A glutamate in a loop is the landmark of this site on a DUF1080 domain-containing protein from Acidobacteriaceae, and the CDR2 loop of the starting nanobody gathers around it. All complexes here are computer models, so every binding outcome is a prediction rather than a measurement.

Target sequence: MEADAQRAGQTIPGEDWVQLFNGKDLSGWTPVGAESWSVESDGVLHGKGLTKAYGYLETNRDYKDFQLSLRFKCVGDGNSGVFFHTAFKPNSVDTTQGMQFEIDCTMMHHTAGVYAEDGRGWVVWPAPENEGVVRRGDWNDYFLEVVGNRYRSRLNGVQMVDYTDPKPGAPDGRIALQLHAGGEGNMQFKDIWIRDLSK

Starting nanobody: QVQLVESGGGLVQPGGSLRLSCAASGITFYIDEMGWYRQAPGKQRELVARSNRNARTFYADSVKGRFTISRDNDKSTVYLQMNSLKPEDTAVYYCNIIVFNYWGGEEVESWGQGTQVTVSS

Here is the predicted structure of the unmutated complex.
Amino acid sequence: MEADAQRAGQTIPGEDWVQLFNGKDLSGWTPVGAESWSVESDGVLHGKGLTKAYGYLETNRDYKDFQLSLRFKCVGDGNSGVFFHTAFKPNSVDTTQGMQFEIDCTMMHHTAGVYAEDGRGWVVWPAPENEGVVRRGDWNDYFLEVVGNRYRSRLNGVQMVDYTDPKPGAPDGRIALQLHAGGEGNMQFKDIWIRDLSK
Amino acid sequence: QVQLVESGGGLVQPGGSLRLSCAASGITFYIDEMGWYRQAPGKQRELVARSNRNARTFYADSVKGRFTISRDNDKSTVYLQMNSLKPEDTAVYYCNIIVFNYWGGEEVESWGQGTQVTVSS
């Protein structure tokens, strides 16, 4: 708890961070699509594309306002992301709502920016000088905050975006990790903690 | 650089079906956004169907339930399945693809030359 709060660059009195990923299995999560999600013996969550379609791992409950701390590693040059306020059509990788904090392993494709699933597409990109903050082939420290219509991201200690959405979509929904279709997904995640701010 | 070639248009009776294809070449990364637009004589070009970078689809109200957009990333090909065609669907159909230009940090938009679809009895 303390290490995770300090890793995220926060000290929170009365610590209420909880493990969103237990490091042992997929309890609390549901795969969406046909791609592989597994937990390695060392506690690493591994998303691996077995097909060329999209795949997701979504939380089993909705979140509204939250802070999310996680580590991710780009094993390959694929694309991924942390979706929030998300919902999927039944038995489908098609979303019906949601926003995304980007993860791109090619190093210059707007990691930590926000993409809107409502047709607007990109609503904010990180500053050009921060496009290279993402570490290829190594662990990245990712801190995300969603409070009402304000979306904030930090990557490896650097403030990436701070966006106030003038026309926010759904106010809650699932959190999901993505394996993008276009470049065989191969993503690792660990140390996923959440602080629910909507209590 | 990116070149788009549409095919699959033609003359069809009302109630018929057509499948448009858009073959893309010169793509070095995945397709960010893809879409089909159409333009009838004397009218403005209008959106028919669009798929965003996460494969979420959007359709014009006039084609919902009849048309389906899809992609085959292995073949760099974008499709439009058109069922239950009506005379008002008559138009030139244009493929539109947005591909992210990694080195410039910008999206590059490309349009095909169009394929004619004519629905008449």
């Amino acid at each position: 708890m303390e290490a995770d709060a300090q890793r995220a660059g926060q000290t929170i009195p009365g610590e209420d961070w909880v493990q969103l990923f237990n490091g042992k299995d997929l309890s609390g999560w549901t795969p969406v699509g046909a791609e592989s999600w597994s937990v390695e013996s060392d506690g690493v969550l591994h998303g691996k594309g077995l097909t060329k379609a999209y795949g997701y791992l979504e939380t089993n409950r909705d979140y509204k306002d939250f802070q999310l701390s996680l580590r991710f590693k780009c094993v390959g040059d694929g694309n991924s992301g942390v979706f929030f306020h998300t919902a999927f059509k039944p038995n489908s990788v098609d979303t019906t709502q949601g926003m995304q904090f980007e993860i791109d392993c090619t190093m210059m494709h707007h990691t930590a920016g926000v993409y809107a699933e409502d047709g607007r597409g990109w609503v904010v990109w990180p500053a050009p000088e921060n496009e290279g903050v993402v570490r290829r082939g190594d662990w990245n420290d990712y801190f995300l905050e969603v409070v009402g219509n304000r979306y904030r991201s930090r990557l490896n200690g650097v403030q990436m975006v701070d966006y106030t959405d003038p026309k926010p979509g759904a106010p809650d929904g699932r959190i999901a990790l993505q394996l993008h279709a276009g470049g065989e997904g191969n993503m690792q995640f660990k140390d996923i903690w959440i602080r629910d701010l909507s209590k | 650089q990116v070149q788009l070639v549409e095919s699959g248009g033609g003359l069809v009776q009302p109630g018929g079906s057509l499948r448009l294809s858009c073959a893309a070449s010169g793509i070095t990364f995945y397709i960010d956004e893809m879409g089909w637009y159409r333009q009838a004589p004397g009218k403005q070009r209008e959106l028919v169907a669009r798929s965003n970078r996460n494969a979420r689809t959007f359709y014009a109200d006039s084609v919902k339930g009849r048309f389906t957009i899809s992609r085959d990333n292995d073949k760099s090909t974008v499709y439009l399945q058109m069922n239950s065609l009506k005379p008002e669907d008559t138009a030139v159909y244009y493929c539109n693809i947005i591909v992210f230009n990694y080195w410039g940090g910008e999206e590059v938009e490309s349009w095909g030359q169009g394929t004619q679809v004519t629905v008449s009895s």

Numbering runs sequentially along each chain, not by an antibody scheme. The landmark glutamate is target E117. Mutations are always in the binder, and each mutant is compared with the parent, the best design so far.

Q: What does R56L+T57Y, in CDR2, do to the starting design?

A: It is predicted to be very harmful, and the mutant has no reliable pose. In the parent, R56 lies against target T95, T96 and E117 and hydrogen-bonds to the backbone of the latter two, while T57 only grazes target K89. Leucine cannot supply those bonds and tyrosine adds bulk, so either could be responsible.

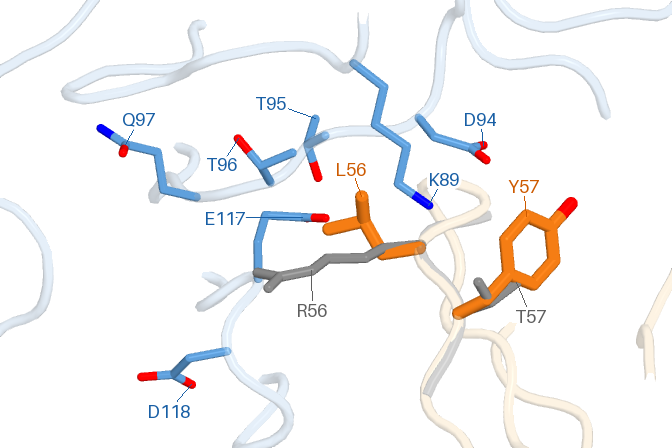
R56L+T57Y near target K89, T95, T96 and E117, with old side chains gray, new ones orange and target residues blue. In every panel, a dashed line is a polar contact in that particular model; the discussion ignores those that don't recur across predictions.

Q: How does Y30R+R56K, in CDR1 and CDR2, fare?

A: Predicted binding is improved, and this mutant becomes the parent. Y30 rested on target G182, whereas R30 lies against target N79 and forms a salt bridge with D104. K56 gives up target T95 and T96 but keeps its packing and backbone bond with E117. The new charge pair is a plausible source of the gain, though the mutations are not separated.

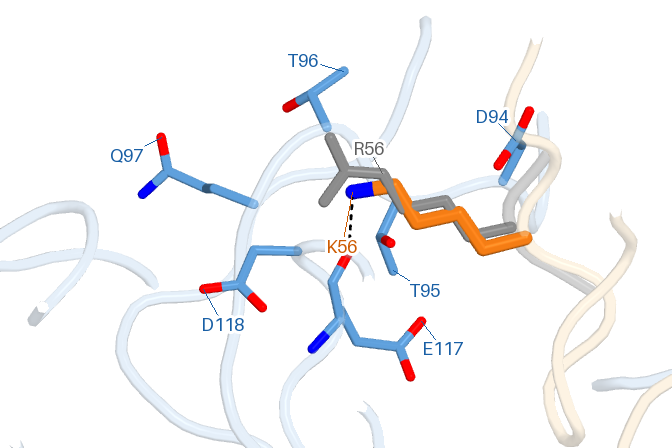
R56K beside target T95, T96 and E117.

Q: What follows from R30Q alone, in CDR1?

A: The predicted effect is negative. Neutral glutamine loses the salt bridge to target D104 and the packing on N79, and merely brushes A181 and G182. The pose shifts, and binder N52 no longer packs on target Y115. This suggests that the charge at position 30 helps seat the nanobody.

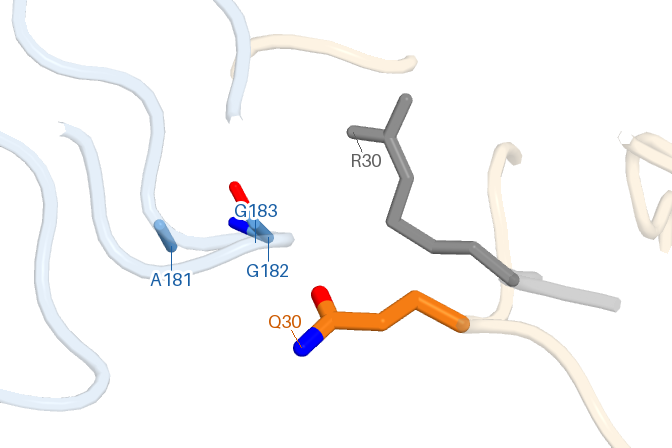
R30Q with target A181, G182 and G183.

Q: What about R53L+N54S, in CDR2?

A: Predicted binding is sharply reduced, with no dependable pose. R53 pairs with target E102 and lies against Y115 and W122, while N54 hydrogen-bonds to target Q100, E117 and Q178. Leucine has no charge, and serine is probably too short to span the asparagine's partners.

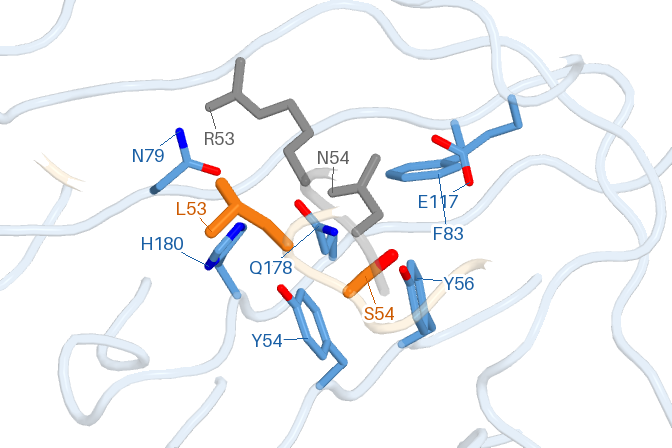
R53L+N54S among target Y54, F83, E117, Q178 and H180.

Q: And R53H+T57K, in the same loop?

A: This pair is predicted to be very harmful, leaving the pose uncertain. Histidine is shorter than arginine and mostly neutral, so it probably cannot maintain the salt bridge to target E102. T57 hardly meets target D94, and the lysine's share in the result is unknown.

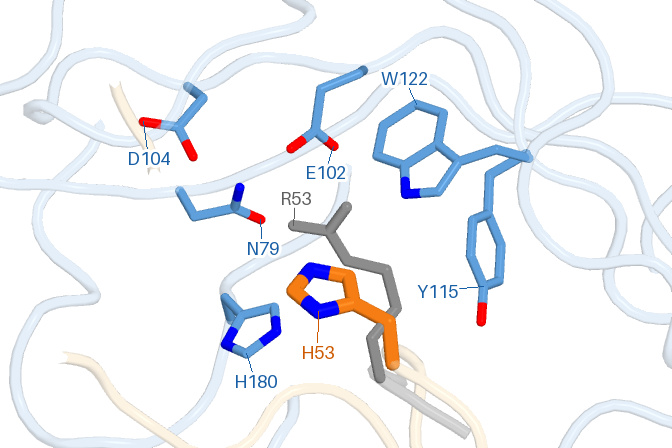
R53H near target E102, Y115 and W122.

Q: What happens with D32E+F58L+F100I, one mutation in each CDR?

A: The predicted effect is strongly negative, and no trustworthy pose emerges. In the parent, D32 grazes target W122, F58 covers D118 and G119, and F100 packs against M108 and H110. Branched side chains may fit these surfaces less well than flat rings, but the longer acid could also interfere.

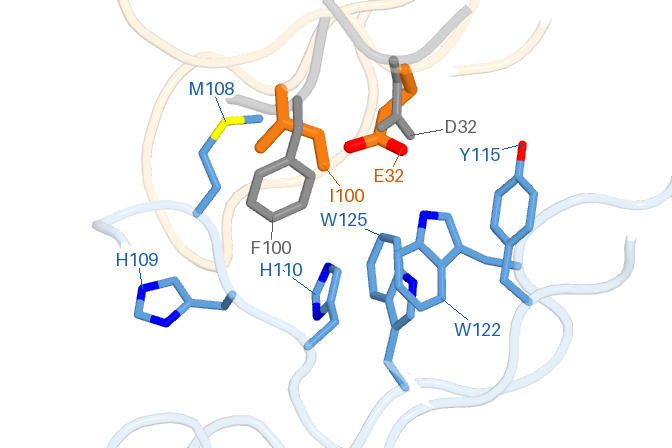
D32E and F100I near target M108, H110 and W122.

Q: How does F29W+F58K+Y102L, also spread across the CDRs, compare?

A: Predicted binding is greatly reduced, and the model cannot place the binder with confidence. The mutant gives up the F58 ring on target D118 and G119 and the Y102 ring on target M107 and H109. It also enlarges F29, which has no steady contact. Lost aromatic packing is one possible explanation.

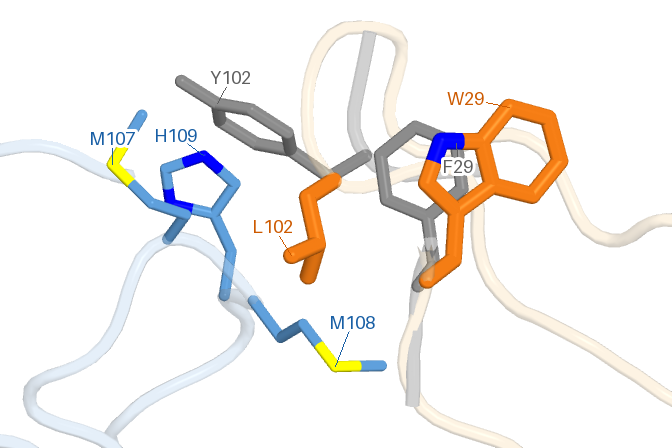
F29W and Y102L with target M107, M108 and H109.

Q: What is the effect of T57S+F58Y+Y102H, in CDR2 and CDR3?

A: It is predicted to be very harmful, with no reliable pose. T57 is peripheral, and both aromatic positions keep a ring, so the old contacts offer no clear explanation. The added hydroxyl may fit poorly by target D118 and G119, or histidine may cover target M107 less well.

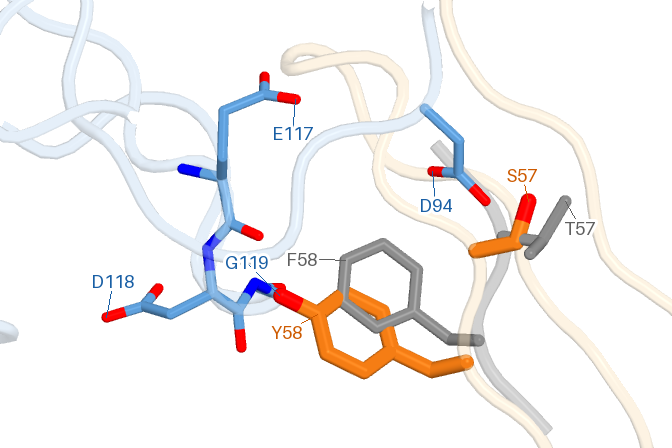
T57S and F58Y beside target D94, D118 and G119.

Q: What does A55I do in CDR2?

A: The predicted effect is strongly negative, and the pose becomes uncertain. The methyl group of A55 sits against target Y54. A larger, branched side chain probably finds no room there, or strains the loop that presents binder R53 and N54.

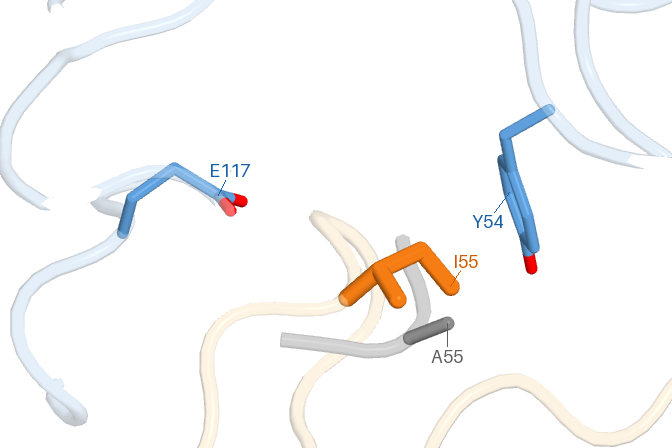
A55I near target Y54 and E117.

Q: How does R30Q+N54S, in CDR1 and CDR2, turn out?

A: Predicted binding is greatly reduced, with no dependable pose. R30Q alone, which removes the salt bridge to target D104, caused a smaller setback and kept a pose. The further decline therefore points to N54S, probably through lost hydrogen bonds to target Q100, E117 and Q178.

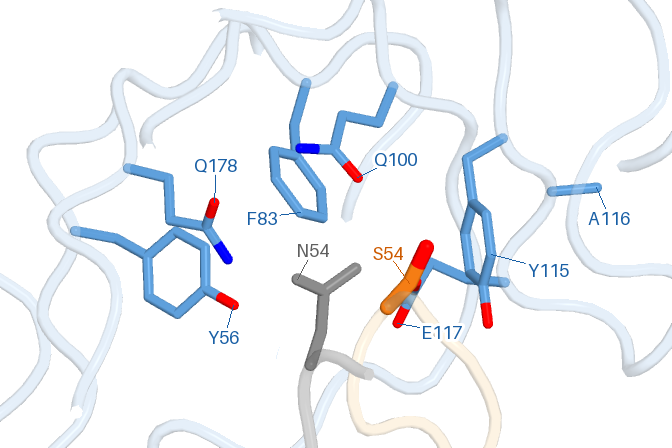
N54S among target Q100, E117 and Q178.

Q: What comes of N54T+F58Y, in CDR2?

A: The pair is predicted to be very harmful, and no convincing pose is found. Threonine lacks the amide that lets N54 both donate and accept hydrogen bonds among target Q100, E117 and Q178. F58Y, over target D118 and G119, also appeared in an earlier poor mutant, so the blame cannot be assigned.

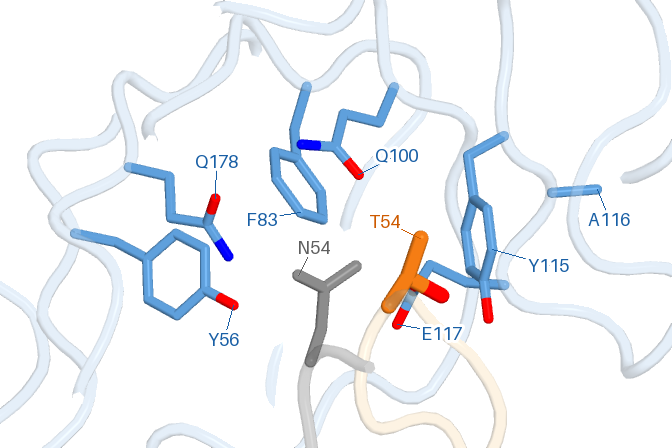
N54T among target Q100, Y115, E117 and Q178.

Q: What about R30Y+R53M, in CDR1 and CDR2?

A: Predicted binding is sharply reduced, and the pose is unreliable. Neither replacement can form a salt bridge, as R30 did with target D104 and R53 with target E102. The starting design tolerated Y30, which casts suspicion on methionine: it offers length for packing but no charge.

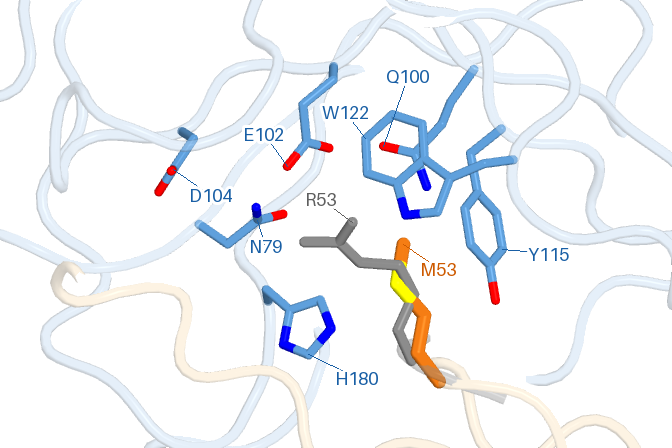
R53M near target E102, Y115 and W122.

Q: What does R53K do on its own, in CDR2?

A: It is predicted to be helpful and is carried into the new parent. Lysine keeps the salt bridge with target E102, the packing on Y115 and W122, and the bonds from its own backbone to target Y54 and H180. It adds a hydrogen bond to target Q100 and one from its backbone to Y115. Taken with the leucine, histidine and methionine mutants, this suggests that the pocket needs a positive charge and accommodates the slimmer lysine better.

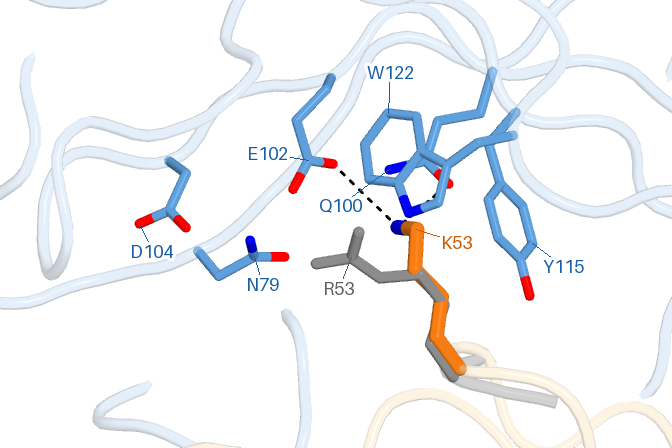
R53K among target Q100, E102, Y115 and W122.

Q: What is the result of R50G, at the start of CDR2?

A: The predicted effect is strongly negative, with no trustworthy pose. R50 has no steady contact with the target, so lost contacts do not explain this. It may support neighbouring binder residues, or glycine may loosen the base of the loop.

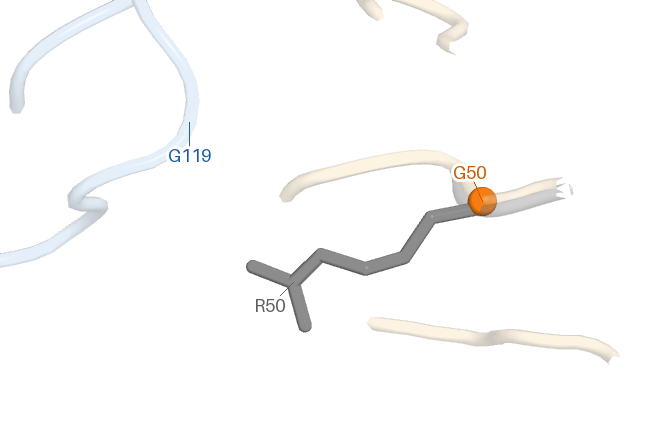
R50G with target G119.

Q: How does W103S+G105Y, in CDR3, fare?

A: Predicted binding is improved, and both mutations pass to the parent. Neither W103 nor G105 had a steady contact, and S103 has none either. Y105, however, packs against target H110, W125, P128 and E131, and hydrogen-bonds to E131 and the backbone of P126. A ring with a polar tip suits this mixed patch and probably drives the gain, although W103S may contribute.

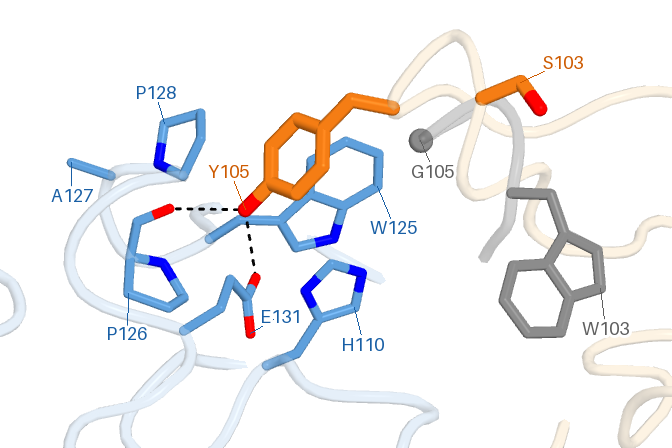
W103S+G105Y near target H110, W125, P126, P128 and E131.

Q: What happens with F58T+F100E+Y105F, in CDR2 and CDR3?

A: The combination is predicted to be very harmful. T58 loses the contact with target D118 and G119, and E100 trades packing on target H110 and W125 for a hydrogen bond to W122. F105, lacking the hydroxyl, leaves the tyrosine's patch and rests on target M108. Binder K56 also loses its bond to the backbone of target E117. With so much disturbed, no single mutation can be blamed.

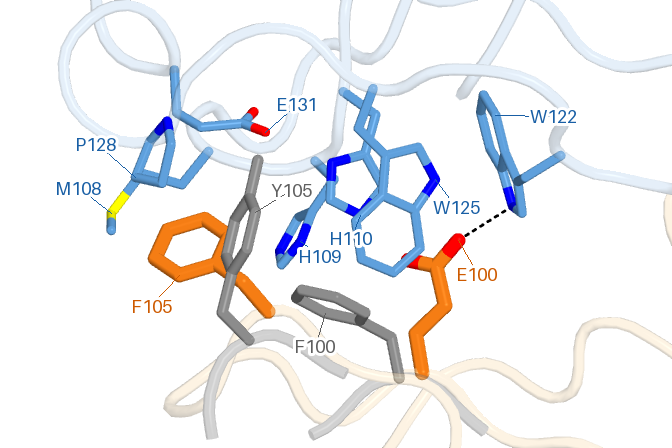
F100E and Y105F near target M108, H110, W122 and W125.

Q: What does A55G+T57P+V99F, in CDR2 and CDR3, do?

A: The predicted effect is positive, making this mutant the parent. The mutated residues contribute little directly: G55 only brushes target Y54 and D94, P57 grazes D94 as threonine did, and F99, like valine, has no steady contact. Elsewhere, binder D32 gains a hydrogen bond to target H109, framework N73 gains one to target Y54, and framework D74 packs on target G182, while K56 stops packing on target E117. Altered loop shape may let the binder settle differently, but no mutation earns the credit alone.

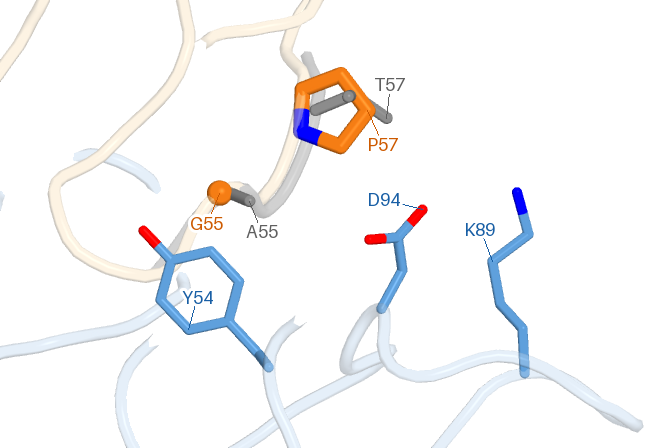
A55G and T57P beside target Y54, K89 and D94.

Q: What is the effect of D32N, in CDR1?

A: Predicted binding is reduced, so the parent stands. D32 hydrogen-bonds to target H109 and W122, whereas N32 only skims W122. Binder F100 gains packing on target H109, evidently without compensating. The two side chains are similar in size, so the charged carboxylate is probably the better acceptor for these ring NH groups.

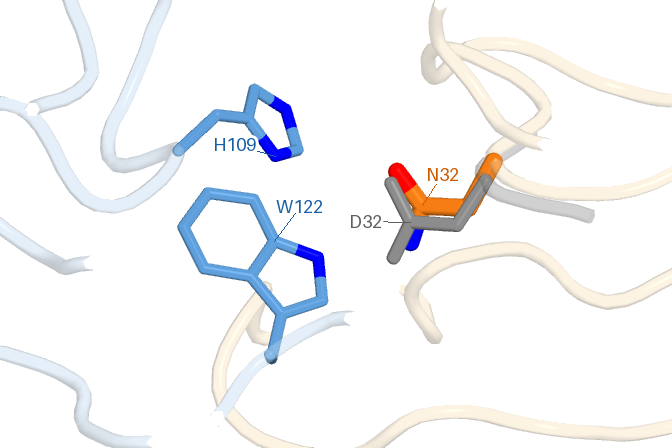
D32N beside target H109 and W122.

The best design carries Y30R+R53K+A55G+R56K+T57P+V99F+W103S+G105Y. Its predicted binding is greatly improved over the start, and its interface is modelled with confidence.

Final nanobody: QVQLVESGGGLVQPGGSLRLSCAASGITFRIDEMGWYRQAPGKQRELVARSNKNGKPFYADSVKGRFTISRDNDKSTVYLQMNSLKPEDTAVYYCNIIFFNYSGYEEVESWGQGTQVTVSS

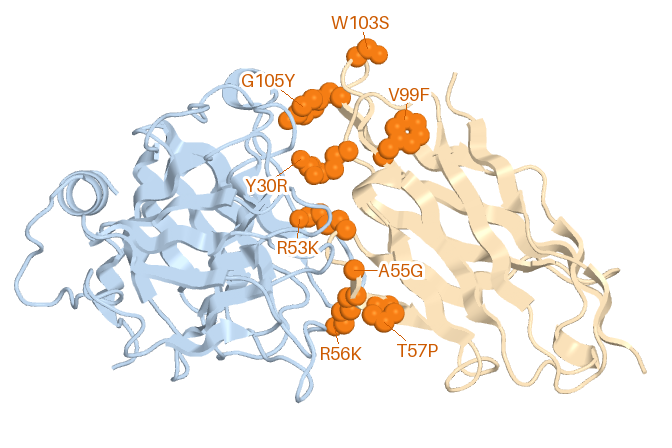
The final complex, with the target pale blue, the binder pale orange and side chains that differ from the start as orange spheres.

The predictions favor a binder that meets this target's acidic residues with well-placed positive charges: lysine at position 53 for target E102, and arginine at 30 for target D104 and, in the final model, E184. Around target E117 they favor a polar CDR2, with asparagines at 52 and 54 and a lysine at 56 reaching the target backbone. Aspartate at 32 suits target H109 and W122.

Aromatic rings carry much of the rest, although they were only varied in combinations: F58 on target D118 and G119, F100 on H110 and W125, Y102 on M108, and Y105 between H110 and P128, with hydrogen bonds to P126 and E131. The predictions argue against neutral residues at 30, 32 and 53, a shorter side chain at 54, bulk at 55, and stripping away R50, even though it has no steady contact with the target.